# Designing a nanobody against bacterial glutathione synthetase

The target is bacterial glutathione synthetase, modelled with this sequence: MIKLGIVMDPIAHINIKKDSSFAMLLEAQRRGYELHYMEMADLYLNNGEARARTRLLSVEQNYDKWYEFGSEQDIALADLNVVTDA

The starting nanobody, numbered sequentially along its chain, is: QVQLQESGGGLVQAGGSLRLSCAASERTSNYLEAGWYRQAPGKEREFVATIYINGGTDYADSVKGRFTISRDNAKNTVYLQMNSLKPEDTAVYYCAAEKIEFFQFKLYWGQGTQVTVSS

Predicted complex (target, then binder):
Amino acid sequence: MIKLGIVMDPIAHINIKKDSSFAMLLEAQRRGYELHYMEMADLYLNNGEARARTRLLSVEQNYDKWYEFGSEQDIALADLNVVTDA
Amino acid sequence: QVQLQESGGGLVQAGGSLRLSCAASERTSNYLEAGWYRQAPGKEREFVATIYINGGTDYADSVKGRFTISRDNAKNTVYLQMNSLKPEDTAVYYCAAEKIEFFQFKLYWGQGTQVTVSS
């Protein structure tokens, strides 16, 4: 199971027609990756260990409802394959 | 840019062994997968083996039981141990790795290393 950590701007505010992050999320989901959504403010250090409060993420090509959050987790970044836009 | 450099190819007699190495310019723990493809003269490039970021592996049927892929993240290197080599294994072997960059899946290739198996 690949756990992809996505650090991005708020997904509620993206334009799914042109945002490359959304195209990547759809493909990662099609591959069966577990999507762990976070924003920069969700990142923190605990005793030198990088961690984040993440939400499981599902996505759909639907202009009215393109995302849905699942369970919330506090997870070490070392347990994720983390990607950012920059 | 990701750069991949293969080494370890050469001439070997049938039944022999070789170990190929693929040195990466970035940490191998950053790749979603890394693996090997090969291309014999007059044939299309074909899949040989891959190792996923989680440590899972996959092999072409023609090499199962004879080839073993492994990874040493401390050395940023992926290995292909090739045992019981046959003349039909003769090919240029290419290292390939996939990662996400700028929210896009990117596939990178090495330049290839020649493996020749004499009968």

Every structure here is computed, and every binding outcome is inferred from those structures rather than measured.

1. N54D changes an asparagine in the binder's CDR2 loop that only grazes target M1. Predicted affinity rises over the starting design, and this variant becomes the reference. The aspartate rests against M1 and hydrogen bonds to its backbone, probably because a carboxylate is a stronger acceptor than an amide.

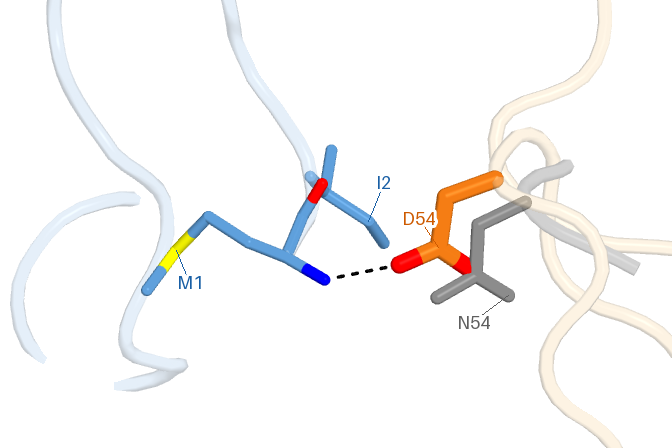
N54D beside target M1 and I2, with the old side chain in gray, the new one in orange and target residues in blue. These views use one predicted model apiece and draw its polar contacts as dashes; a bond that most other predictions lack is treated as absent in the text.

2. Y52K replaces a CDR2 tyrosine that lies against target I2. The calculation favors the substitution, so it is carried forward. Lysine keeps the I2 contact, presumably through its hydrocarbon stem, while binder I53 loses touch with target N81. These contacts do not explain the gain.

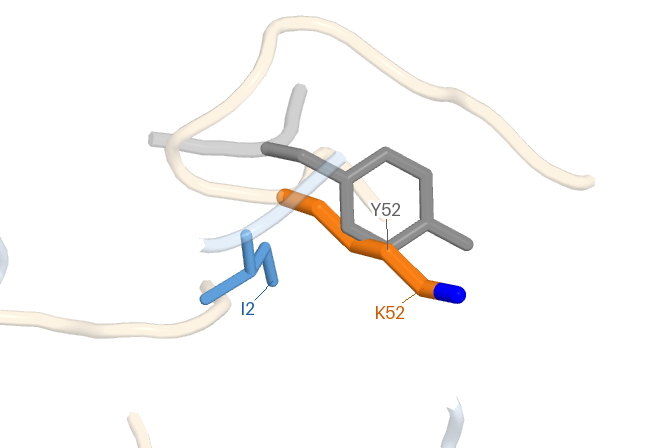
Y52K next to target I2.

3. Y31F and F102H come together. Binder Y31, in CDR1, has no consistent contact with the target, and F102, in CDR3, leans on target A86. Predicted affinity is higher, and both substitutions join the reference. F31 still has no stable partner, while H102 hydrogen bonds to the A86 backbone. A polar side chain may suit that spot, but the pair's effects cannot be separated.

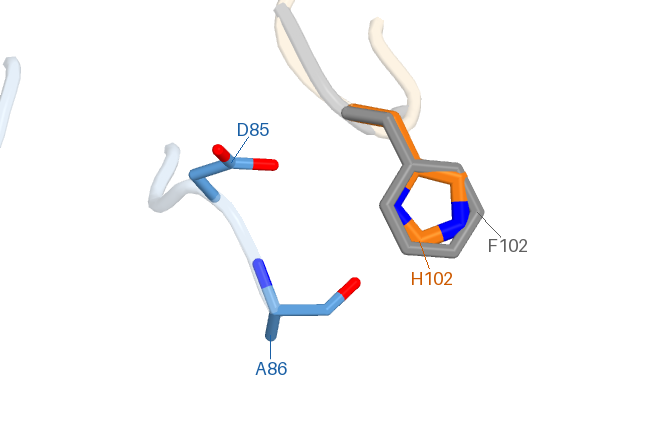
F102H with target D85 and A86.

4. F105D puts aspartate in place of a CDR3 phenylalanine that covers M24, E27, A28 and R31 on a target helix, along with target Y33 just beyond it. Predicted affinity falls sharply, and the reference stands. The binder can no longer be placed reliably. A likely reason is that a short, charged group cannot replace the ring's broad nonpolar surface, and it may also be repelled by E27.

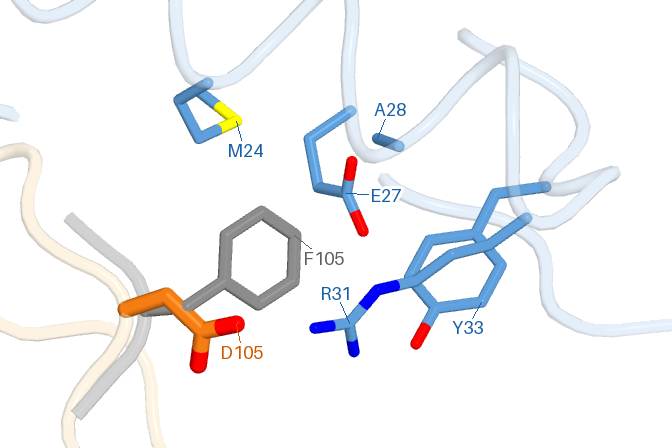
F105D laid onto the reference pose, with target M24, E27, A28, R31 and Y33.

5. L32H and F103I alter CDR1 and CDR3. Binder L32 touches target Y33 and N81, while F103 nestles among target I6, M8, S21, M24, V83, T84 and D85. The pair is strongly disfavored by the calculation and is dropped. No dependable binding arrangement emerges. Added polarity at 32, loss of the ring at 103, or both could be responsible.

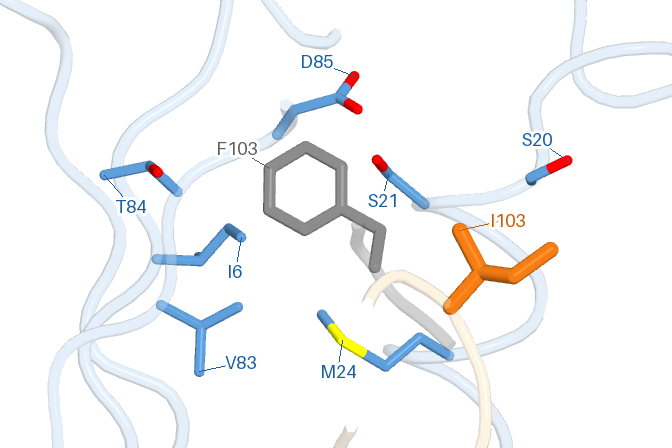
F103I among target I6, S20, S21, M24, V83, T84 and D85.

6. F105L swaps the ring lying along the target helix from M24 to R31 for leucine. Predicted affinity is much lower, so phenylalanine stays. Leucine reaches only target E27, and binder L32 loses target Y33. Hydrophobicity alone seems insufficient here, with the ring's size and flat shape probably mattering too.

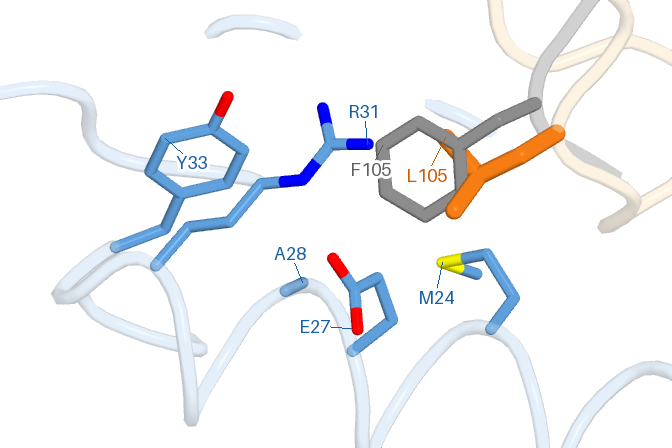
F105L with target M24, E27, A28, R31 and Y33.

7. L32Y enlarges the leucine beside target Y33 and N81, while F105I replaces the ring on the target helix. This variant is far inferior by the score, and neither substitution is kept. The model finds no trustworthy placement for the binder. Isoleucine may share leucine's shortcomings at 105, though crowding by tyrosine at 32 could contribute.

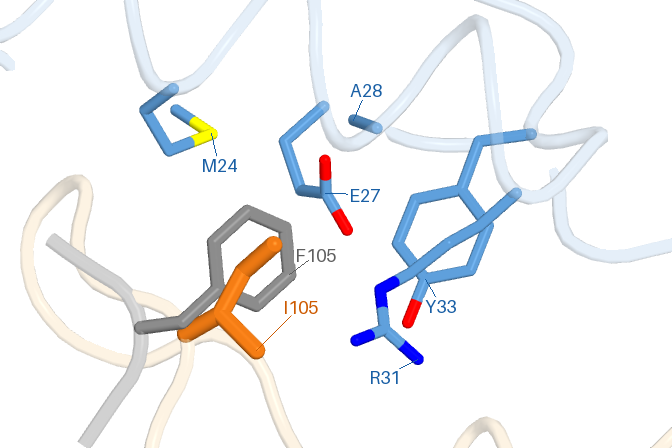
F105I with target M24, E27, A28, R31 and Y33.

8. F103V shrinks the CDR3 residue that reaches target I6, M8, M24, V83 and their neighbors. The substitution is expected to reduce affinity and is set aside. Valine touches only the target's helical S20, S21 and M24, giving up I6, M8 and the stretch from V83 to D85. It appears too short to span the space between helix and strands.

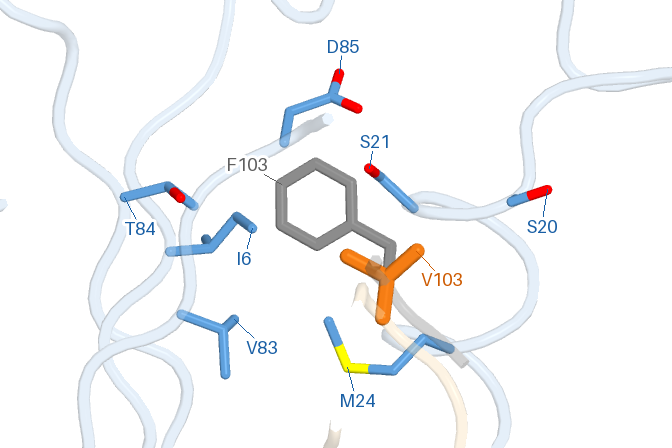
F103V among target I6, S20, S21, M24, V83, T84 and D85.

9. D54Y replaces the aspartate bonded to target M1, and F103H replaces the ring that reaches target I6, M8 and V83. Predicted affinity falls steeply, leaving the reference unchanged. Y54 meets target I2, D79 and L80 and hydrogen bonds to the backbone from D79 to N81. H103 bonds to target S20 and the T84 backbone but loses I6, M8 and V83. Elsewhere, target I2 trades binder I53 for L32, and binder F105 loses target M24. The new hydrogen bonds apparently fail to repay the lost contacts, though neither substitution can be blamed alone.

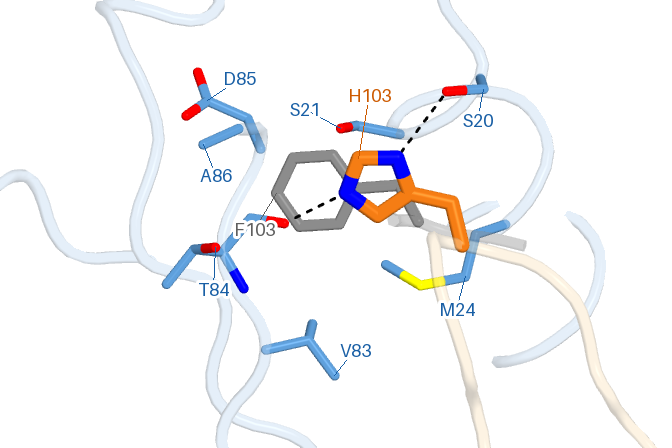
F103H with target S20, S21, M24, V83, T84, D85 and A86.

10. D54I and H102K change the residues that hydrogen bond to the backbones of target M1 and A86, respectively. The calculation disfavors the pair, and it is discarded. I54 touches target M1 and I2 without the bond, and K102 only skims target S20, T84 and D85. Binder K52 loses I2, while L32 shifts from target N81 to I2. Either missing bond or this rearrangement might account for the cost.

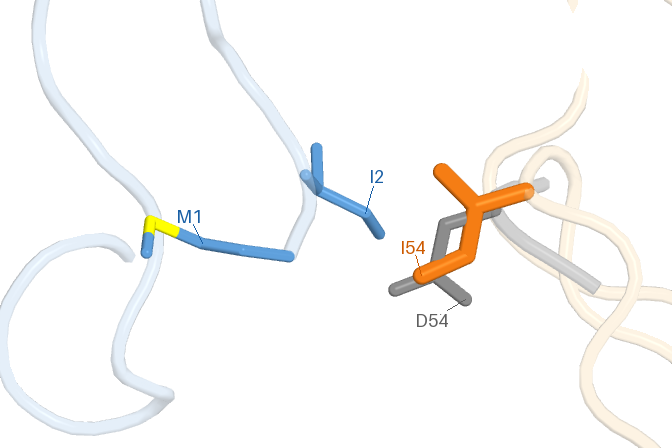
D54I beside target M1 and I2.

11. H102A removes the histidine bonded to target A86, and F105Y adds a hydroxyl to the ring on the target helix. Predicted affinity is lower, so the reference holds. A102 makes only faint contact. Y105 hydrogen bonds to the backbones of target M24 and A28 but loses target Y33. Binder I53 takes over target N81 from L32, and D54 no longer rests against target M1. Accommodating the hydroxyl may shift the binder out of its preferred seating.

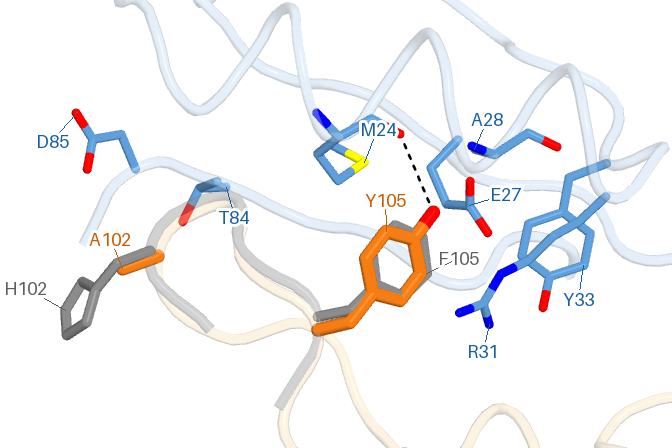
F105Y and H102A with target M24, E27, A28, R31, Y33, T84 and D85.

12. E98D shortens the CDR3 glutamate that forms a salt bridge with target R31. Predicted affinity is essentially unchanged, and the reference keeps E98. Aspartate preserves the bridge, suggesting that either acid can serve. Binder E33 also gains a salt bridge to target R31 and a hydrogen bond to target Y33, with no evident net benefit.

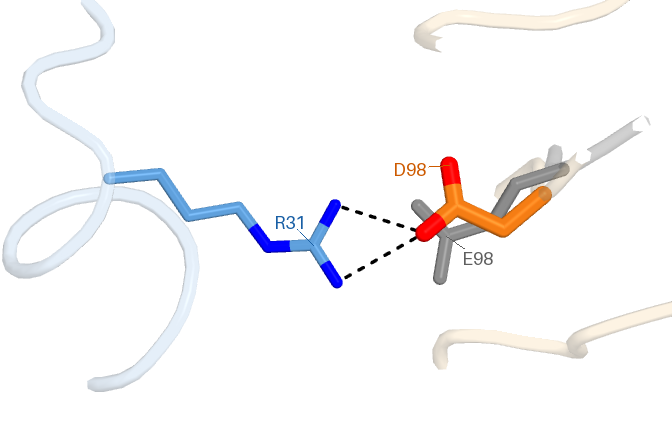
E98D beside target R31.

13. H102A now comes alone, replacing the histidine bonded to the target A86 backbone. The variant is about level by the score and is not adopted. Alanine merely brushes target S20 and T84 to A86, so the bond looks dispensable. This points to F105Y as the likely source of the loss in variant 11.

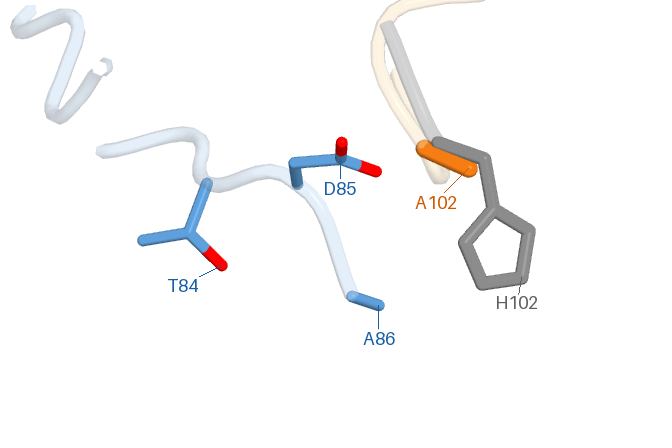
H102A with target T84, D85 and A86.

14. F105N puts a small, neutral amide in place of the ring covering the target helix and Y33. It is expected to reduce affinity greatly and is rejected. As with aspartate, the binder's position becomes uncertain. Negative charge therefore seems unlikely to be the whole problem in variant 4, since losing the ring is common to both.

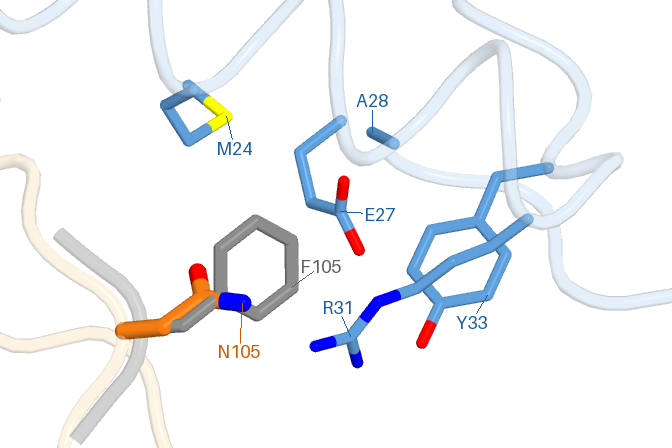
F105N laid onto the reference pose, with target M24, E27, A28, R31 and Y33.

15. I53S replaces a CDR2 isoleucine touching target I2, and H102K replaces the histidine bonded to target A86. Predicted affinity rises, making this the new reference. S53 hydrogen bonds to target N81, while K102 only lightly meets target S20 and T84 to A86. Pairing a hydroxyl with the N81 amide is a plausible benefit, as is placing a positive charge near D85, but neither substitution is tested alone.

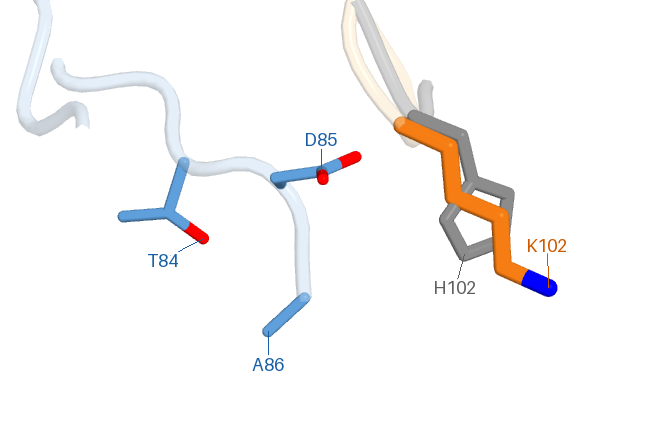
H102K with target T84, D85 and A86.

16. S29T adds a methyl group to a CDR1 serine in glancing contact with target N81. The calculation shows no real preference, so serine stays. Threonine is just as marginal to the interface, which may explain the indifference, although binder F105 loses its contact with target Y33.

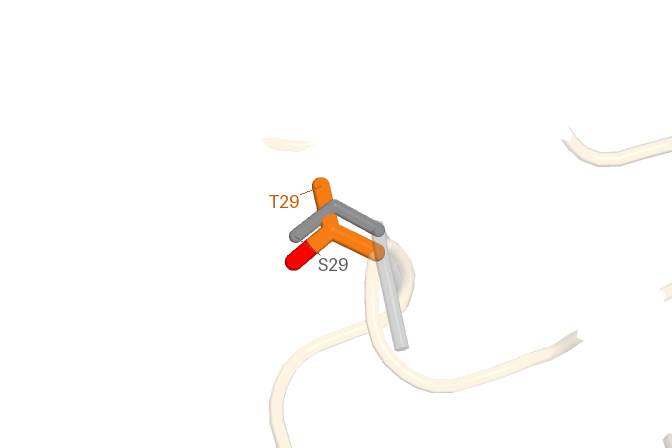
S29T, with no target residue close enough to be drawn.

The best design overall is variant 15, with a predicted affinity far above that of the starting nanobody. It carries Y31F, Y52K, I53S, N54D and F102K, the last by way of histidine.

Its sequence is: QVQLQESGGGLVQAGGSLRLSCAASERTSNFLEAGWYRQAPGKEREFVATIKSDGGTDYADSVKGRFTISRDNAKNTVYLQMNSLKPEDTAVYYCAAEKIEKFQFKLYWGQGTQVTVSS

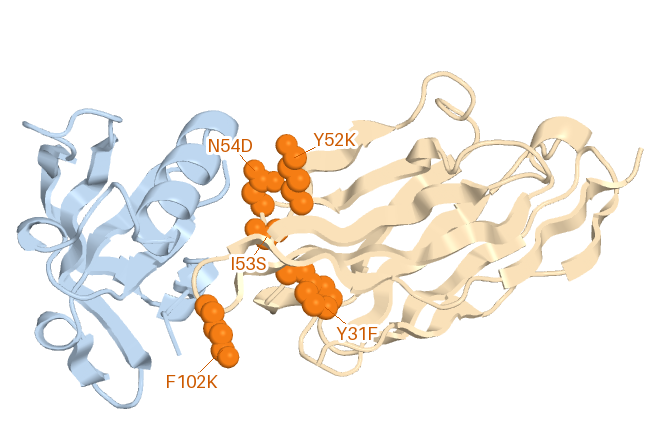
The final complex, with the target in pale blue, the binder in pale orange and side chains that differ from the start as orange spheres.

Against this target, the predictions favor a hydrophobic CDR3 core with phenylalanine at both 103 and 105. F103 bridges the target's S20 to M24 region and strand residues I6 and V83, while F105 covers the helix from M24 to R31. Every variant with a smaller or more polar residue at either position is disfavored, even when it gains hydrogen bonds. Binder I100, against target L4, M24 and V83, and binder L32, against target Y33 and N81, extend this surface, though neither is varied alone.

Around that core, the predictions favor aspartate at binder position 54 for the target M1 backbone and lysine over tyrosine at 52, and they accept either acid at 98 opposite target R31. Serine at 53, bonded to target N81, is favored together with lysine at the fairly tolerant position 102. The computed gains come from these edges, so explore polar side chains there and avoid trading away either central phenylalanine.